The target was a transcription activator GCR1-like domain-containing protein from Chaetomiaceae.

Target sequence (possibly a single domain): MTVAQQGPPQIRFPRTLRTVGDLYRLWRHGFAMMPSIDELEKRWGSRWRLRDERQLFSMRKVVIDEVVRLACARGWPEEDAVHELEKRRAEGGNLSLNALAKQLKAAQKS

Starting nanobody, numbered sequentially along the chain: DVQLVESGGGLVQAGGSLRLSCAASGFTFSDYVMYWGRQAPGKGREWVSGILPSGSLTAYASSVKGRFTISRDNAKNTLYLQMNNLKPEDTALYYCVKDREPGYPPNLPNLPNLYWGQGTQVTVSS

Predicted structure:
């Protein structure tokens, strides 16, 4: 029997994340008191997302979507795609996750 | 096989500092969330701190926040806990703890089932 909740939890997306691996770990599996993003999306859809974090969420999702795309395109486990994309982030000038996302979006328009 | 070997414990006066280390082997250290746990005399095991695989997000129990700093050096397969402004209440056996598998979130009911090291004793005298 599921106990009803008052509504979506008020969770801020951590702004300290710097690597594809840490973002992926949080996204799939959560950390400490924060549930995974997958679990939040499954349970609440977009209702857990804070309105002033829409751009942040979108930019992080760009990175996660590229992990999935790369894994599918190469026939790799997602963890191998994470390592490959992290290599690009680091070798591309130690990009922030936002900067990496911008590059990935630009590549989509080309 | 997984091994976690803690060091750096000792006897210290209240207000002092210690730095714990944990040497890890038998797994790809940089893929795992790592934790520090502790067990005070006569009490159960308590989660102290956690750190994501690359170190970009950390978390702390409220009793140690602001005084303890978790860190890791993935090139050396080593986890650290810097403990400042120690209190007698911090007296405990301190353990390095490995998460079960990449990406599985911890919670208090699952702490006993994780891989725990042998521990290093920290004793804080008043």
């Amino acid at each position: 029997m599921t106990v009803a909740q008052q509504g979506p939890p008020q969770i801020r997306f951590p702004r300290t994340l710097r690597t594809v691996g840490d973002l992926y770990r949080l996204w799939r599996h959560g950390f400490a008191m924060m549930p995974s993003i997958d679990e939040l999306e499954k349970r609440w859809g977009s209702r857990w997302r804070l309105r002033d974090e829409r751009q942040l969420f979108s930019m992080r999702k760009v990175v996660i979507d590229e992990v999935v795309r790369l894994a599918c395109a190469r026939g790799w486990p997602e963890e191998d795609a994470v390592h490959e994309l992290e290599k690009r982030r680091a070798e591309g000038g130690n990009l922030s996750l936002n900067a990496l996302a911008k590059q990935l979006k630009a590549a989509q328009k080309s | 096989d997984v091994q976690l070997v803690e060091s750096g414990g000792g006897l210290v006066q209240a207000g002092g500092s210690l730095r714990l280390s944990c040497a890890a082997s038998g797994f790809t250290f940089s893929d795992y969330v790592m934790y520090w746990g502790r067990q005070a005399p006569g009490k159960g095991r308590e989660w102290v701190s956690g750190i994501l695989p690359s170190g970009s997000l950390t978390a702390y129990a409220s009793s140690v926040k602001g005084r303890f700093t978790i860190s890791r050096d993935n090139a050396k397969n080593t986890l650290y806990l810097q403990m400042n402004n120690l209190k007698p209440e911090d007296t405990a056996l301190y353990y390095c703890v490995k998460d079960r598998e990449p990406g599985y979130p911890p919670n208090l009911p699952n702490l006993p089932n994780l891989y725990w090291g042998q521990g290093t004793q920290v004793t804080v005298s008043s």

All structures and binding effects below are computed estimates, presumably reasonable but never measured.

## Candidate 1

Benchmarked against the starting nanobody, the first parent, the Gly55Thr/Leu57Pro variant ranked far lower for predicted binding. No reliable complex emerged. In the parent's CDR2, Gly55 grazed target Asp22, while Leu57 rested against target Pro14 and Phe31. Proline may have removed that hydrophobic packing or distorted the loop, and branched threonine may have fitted poorly, but these effects were not separated.

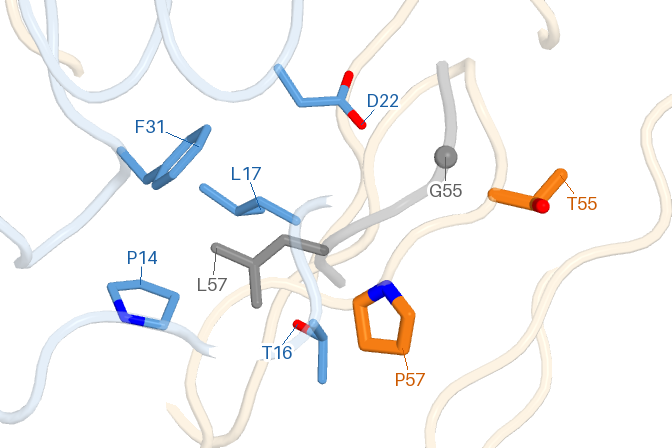
Leu57Pro and Gly55Thr near target Pro14, Asp22 and Phe31, with old side chains gray, new ones orange and target residues blue. These views use one predicted model apiece and draw its polar contacts as dashes; some don't hold up in repeat predictions, and the text doesn't count them.

## Candidate 2

When Pro53Leu, Ser54Leu, Thr58Ile and Pro105Glu were modeled together, the complex was severely destabilized. Its geometry became uncertain. Binder Ser54 had hydrogen-bonded to target Thr19 and Asp22, a polar setting ill suited to leucine. In CDR3, Pro105 had lain against target His29, whereas Pro53 and Thr58 were marginal contacts. Losing the serine hydroxyl was one plausible cause.

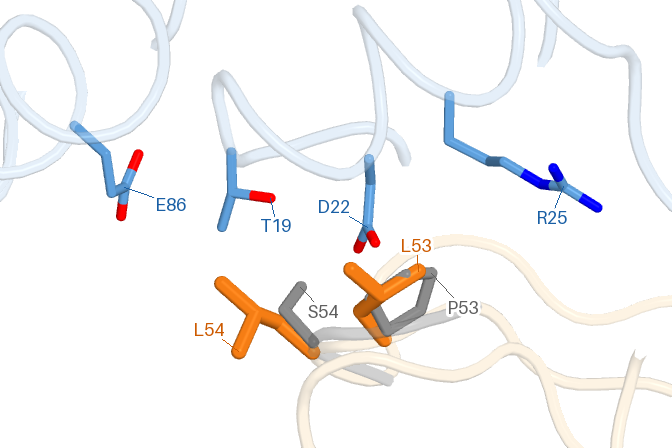
Ser54Leu and Pro53Leu beside target Thr19, Asp22 and Arg25.

## Candidate 3

The predicted affinity conferred by Tyr35Ser and Asp99Glu exceeded that of the parent. Both substitutions were carried forward. In CDR3, Glu99 preserved the salt bridge to target Arg25, perhaps reaching it more comfortably with its longer side chain. In CDR1, Ser35 gave up tyrosine's faint contact with that arginine. Elsewhere, framework Trp47 settled against target Ala32, and binder Ser56 gained a hydrogen bond to the backbone of target Arg18. Neither substitution could be credited alone.

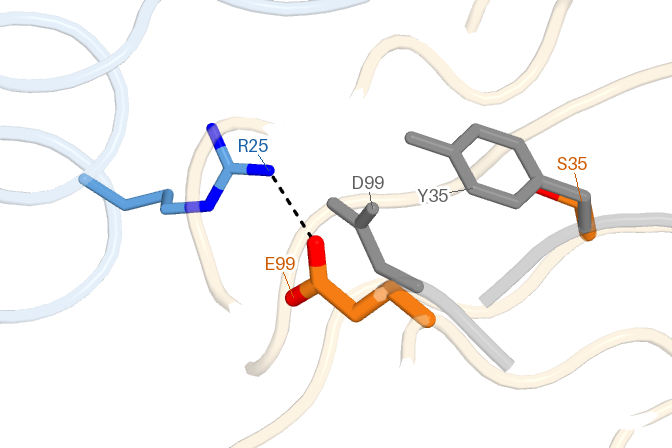
Asp99Glu and Tyr35Ser with target Arg25.

## Candidate 4

Compared with the new parent, the Gly50Asn variant ranked far lower for predicted binding. It could not be placed dependably on the target. Gly50, in CDR2, had lain just within reach of target Phe31. Because this substitution stood alone, it suggested that the aromatic ring needed the room left by glycine, or tolerated a polar neighbor poorly.

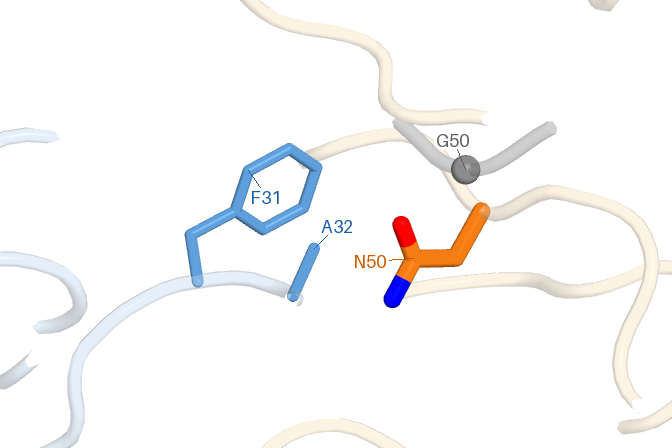
Gly50Asn near target Phe31 and Ala32.

## Candidate 5

Modeling Ser56Asp with Gly103Asp strongly destabilized the complex. No convincing arrangement was found. Binder Ser56 had nestled against target Leu17 and Arg18, hydrogen-bonding to Thr16, Arg18 and Asp22, while CDR3 Gly103 only skirted target Arg25 and His29. A carboxylate near target Asp22 might have been repelled in this parent, although the pair of changes left the cause open.

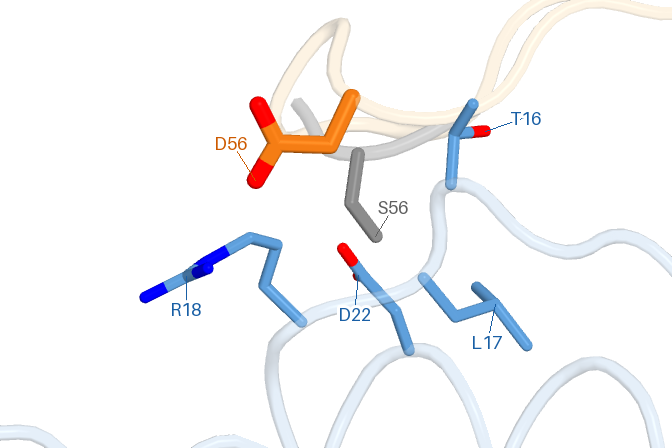
Ser56Asp among target Thr16, Leu17, Arg18 and Asp22.

## Candidate 6

Gly55Ala conferred a higher predicted affinity than the parent's. It was retained. Ala55 brushed target Arg18 as well as Asp22, while binder Ser54 lost a hydrogen bond to Asp22, so the contacts hardly explained the gain. A methyl group may have steadied CDR2 without the bulk of the threonine in candidate 1.

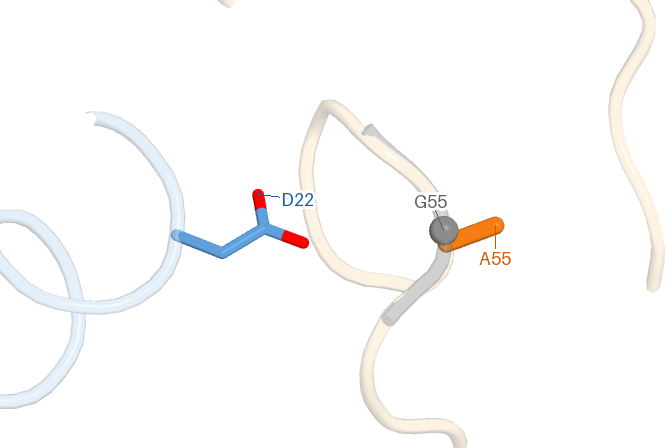
Gly55Ala beside target Asp22.

## Candidate 7

Against the Ala55 parent, the variant combining Ser35Tyr, Ser56Asp, Gly103Asp and Tyr104Lys ranked higher for predicted binding. It became the parent, with tyrosine restored at position 35 and again grazing target Arg25.

Binder Asp56 kept the backbone hydrogen bonds to target Thr16 and Asp22 and bonded to the backbone of Arg18. It also engaged both the backbone and side chain of target Thr19, to which binder Ser54 lost its hydrogen bond. Backbone amides and a hydroxyl are good partners for a carboxylate, and may have offset the like charge of nearby target Asp22. In CDR3, Asp103 and Lys104 lay only loosely against target His29, while Pro105 regained close contact with it.

The same aspartates had fared badly in candidate 5, so their effect apparently depended on Ala55, Tyr35, Lys104 or some combination.

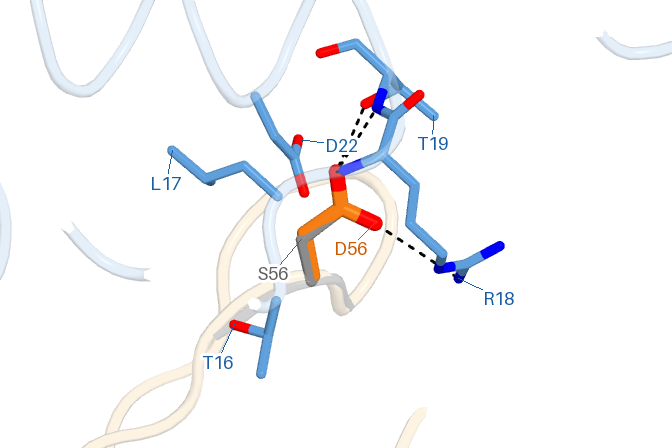
Ser56Asp with target Thr16, Leu17, Arg18, Thr19 and Asp22.

## Candidate 8

When Leu52Phe, Lys104Phe, Pro105Phe and Leu108Asn were modeled, the complex was greatly destabilized. In CDR2, Phe52 kept leucine's packing against target Asp22 and Phe31 and extended to Arg25 and Leu26, while binder Leu57 gained contact with target Leu17 and Leu26. In CDR3, however, both phenylalanines merely skimmed target His29, and Asn108 lost a slight contact with target Met33. The broader CDR2 packing may have reflected crowding, or been outweighed by changes in CDR3.

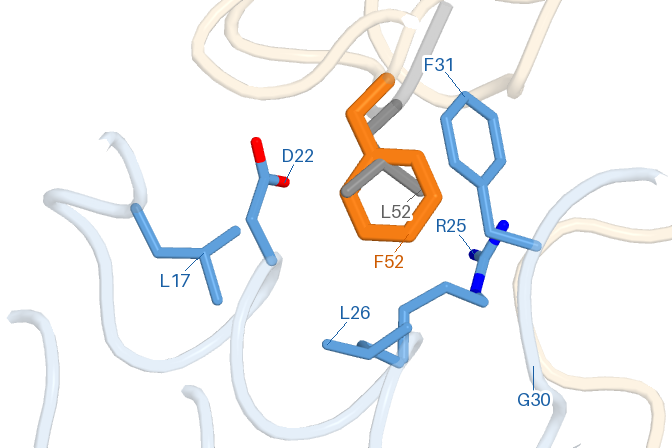
Leu52Phe near target Asp22, Arg25, Leu26 and Phe31.

## Candidate 9

With Leu52Gln, Ser54Tyr, Asp56Asn and Pro102Gly, predicted affinity trailed the parent's by a wide margin. The binding mode was unresolved. Glutamine put a polar group where binder Leu52 had met target Phe31, tyrosine added bulk beside target Thr19, and asparagine removed the charge from the hydrogen-bond network at binder position 56. Glycine may also have loosened CDR3 near target His29. Any of these could have contributed.

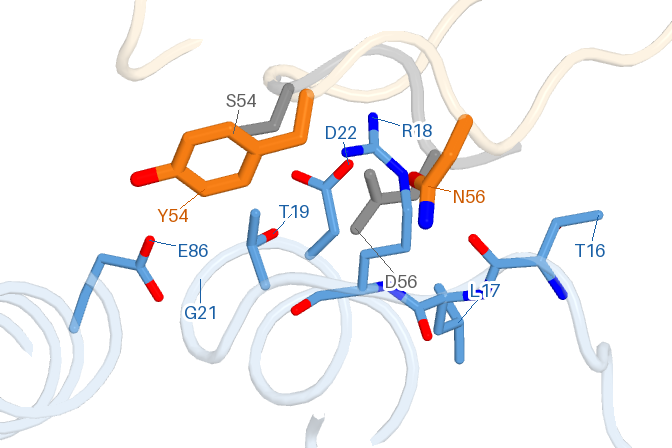
Asp56Asn and Ser54Tyr, overlaid on the parent's pose, near target Thr16, Arg18, Thr19 and Asp22.

## Candidate 10

Benchmarked against the parent, the Asp56Trp/Lys104Asn variant ranked much lower for predicted binding. No trustworthy pose was obtained. Binder Lys104 had been peripheral, at target His29, whereas Asp56 fitted closely against the target loop from Thr16 to Thr19. Tryptophan was therefore the likelier cause, being far larger and unable to accept the carboxylate's hydrogen bonds.

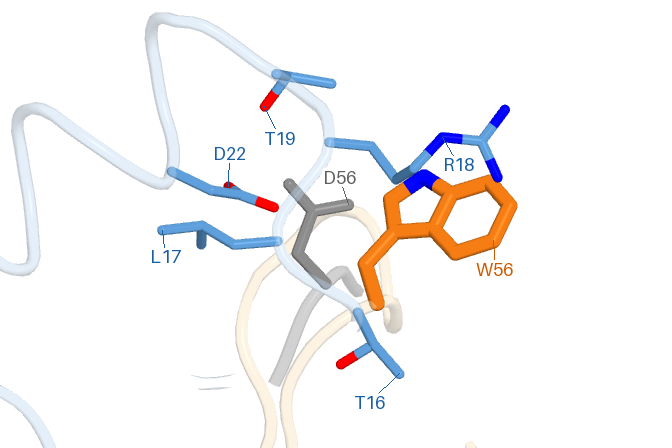
Asp56Trp against target Thr16, Leu17, Arg18, Thr19 and Asp22.

## Candidate 11

When Pro106Ala and Leu108Pro were modeled, the stability of the complex was essentially unaffected. The parent was kept. In CDR3, Ala106 came just within range of target Ala32, and Pro108 grazed target Met33 as leucine had. Binder Pro105 lost its packing against target His29 without an evident net cost.

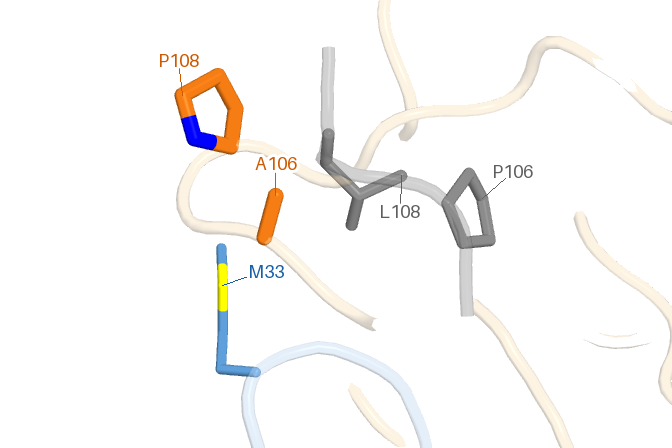
Leu108Pro and Pro106Ala with target Met33.

## Candidate 12

The predicted affinity conferred by Leu108Pro alone roughly equaled that of the parent. It was not adopted. The weak contact with target Met33 disappeared, suggesting that this CDR3 side chain contributed little.

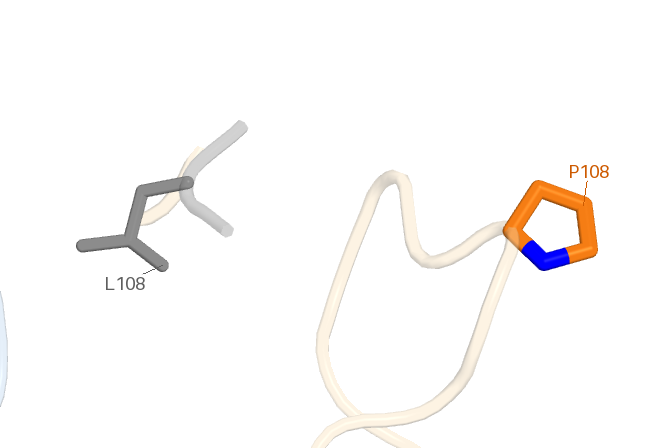
Leu108Pro, with the parent overlaid on the new pose and no target residue close enough to draw.

## Candidate 13

Relative to the parent, the Val33Glu/Asp103Ser variant ranked lower for predicted binding. In CDR1, Val33 had packed against target Arg25 and Phe31. Glu33 kept the phenylalanine contact and formed a salt bridge with the arginine, while binder Ser103, like the aspartate, remained at the fringe of target His29. Burying a charge beside an aromatic ring may have cost more than the bridge returned, particularly as binder Glu99 already paired with Arg25. A contribution from Asp103Ser could not be excluded.

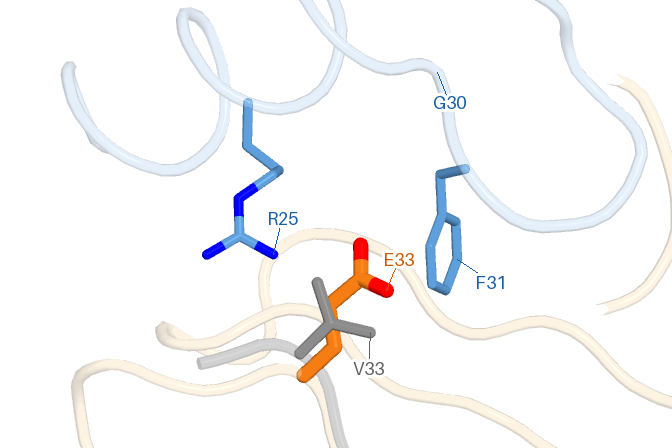
Val33Glu near target Arg25, Gly30 and Phe31.

## Candidate 14

Modeling Leu52Phe, Ser54Lys, Asp56Glu and Pro105Asp left the complex heavily destabilized. No consistent placement emerged. All the CDR2 substitutions enlarged side chains around target Asp22, and glutamate may have overshot the target Arg18 and Thr19 groups that aspartate reached. Binder Pro105, which had lain against target His29, was also lost, so the cause remained ambiguous.

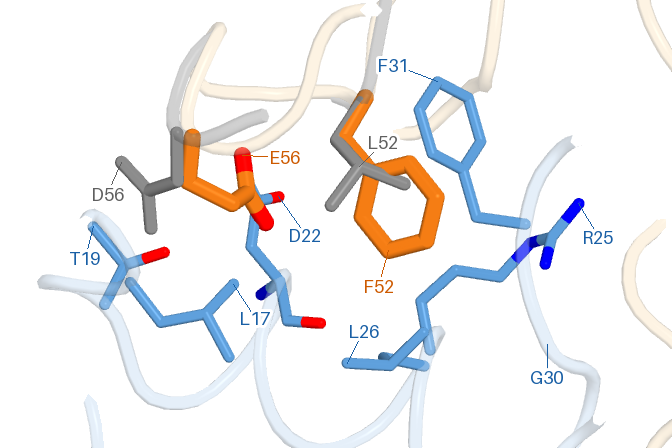
Asp56Glu and Leu52Phe, overlaid on the parent's pose, near target Thr19, Asp22, Arg25 and Phe31.

## Candidate 15

Pro106Ala alone gave a predicted affinity about equal to the parent's. The parent again stood. Neither side chain made lasting contact with the target, and added packing between binder Asp56 and target Thr19 brought no evident benefit.

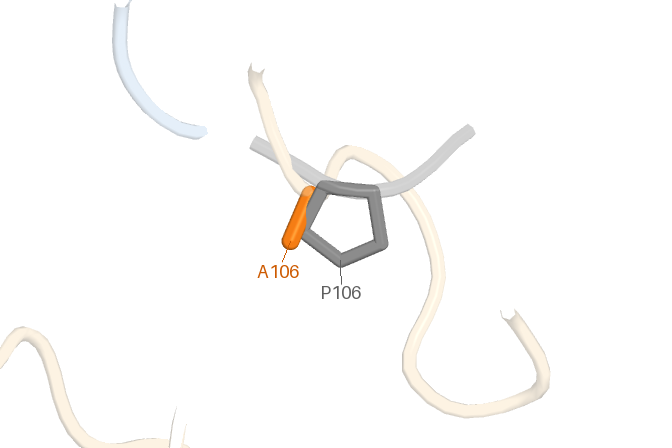
Pro106Ala, with no target residue near enough to show.

## Candidate 16

Benchmarked against the parent, the Ser54Asn/Leu57Glu variant ranked far lower for predicted binding. Its position on the target was poorly defined. Glutamate introduced a charge where binder Leu57 had covered nonpolar target Pro14 and Phe31, and asparagine may have crowded target Thr19 and Asp22. Their effects were not separated.

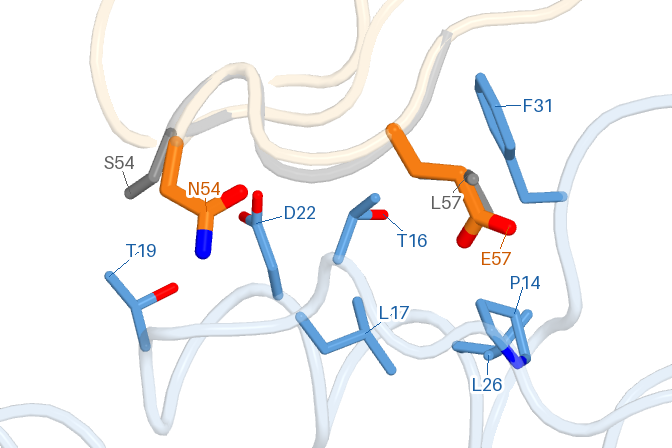
Leu57Glu and Ser54Asn, overlaid on the parent's pose, near target Pro14, Thr19, Asp22 and Phe31.

## Best design and target preferences

Candidate 7 was best overall, with a confidently modeled interface and far better predicted binding than the starting nanobody. It differed from the start by Gly55Ala, Ser56Asp, Asp99Glu, Gly103Asp and Tyr104Lys.

Final sequence: DVQLVESGGGLVQAGGSLRLSCAASGFTFSDYVMYWGRQAPGKGREWVSGILPSADLTAYASSVKGRFTISRDNAKNTLYLQMNNLKPEDTALYYCVKEREPDKPPNLPNLPNLYWGQGTQVTVSS

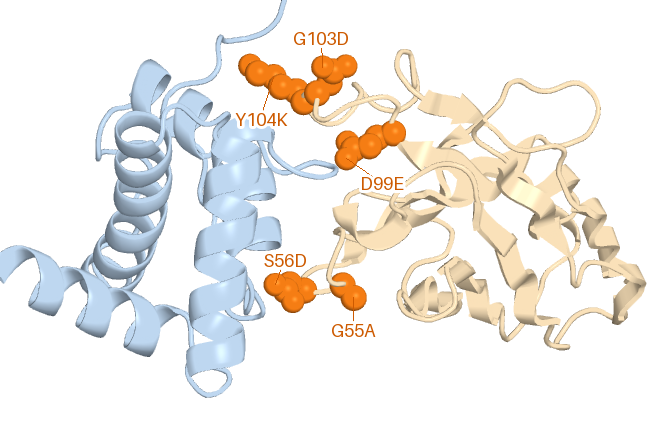
The whole final complex, with the target pale blue, the binder pale orange and side chains that differ from the start as orange spheres.

The predictions favored a compact CDR2 against target Thr16 to Thr19 and Asp22. Binder Ser54 and Ala55 stayed small and hydrogen-bonded to Asp22 through their backbones, while Asp56 supplied a short hydrogen-bond acceptor, though only in a suitable background. Around target Phe31, the favored design had modest nonpolar side chains at binder Val33, Leu52, Leu57 and Ala59, with Gly50 apparently leaving room and Trp47 covering target Ala32. An acid at binder position 99 paired with target Arg25, and Pro105 rested on target His29, whereas positions 106 and 108 tolerated the changes tried.

The predictions disfavored bulk at binder positions 52, 54 and 56, and polar or charged replacements facing target Phe31. Except for Gly50Asn, that evidence came from combined substitutions, so the individual preferences remained inferences.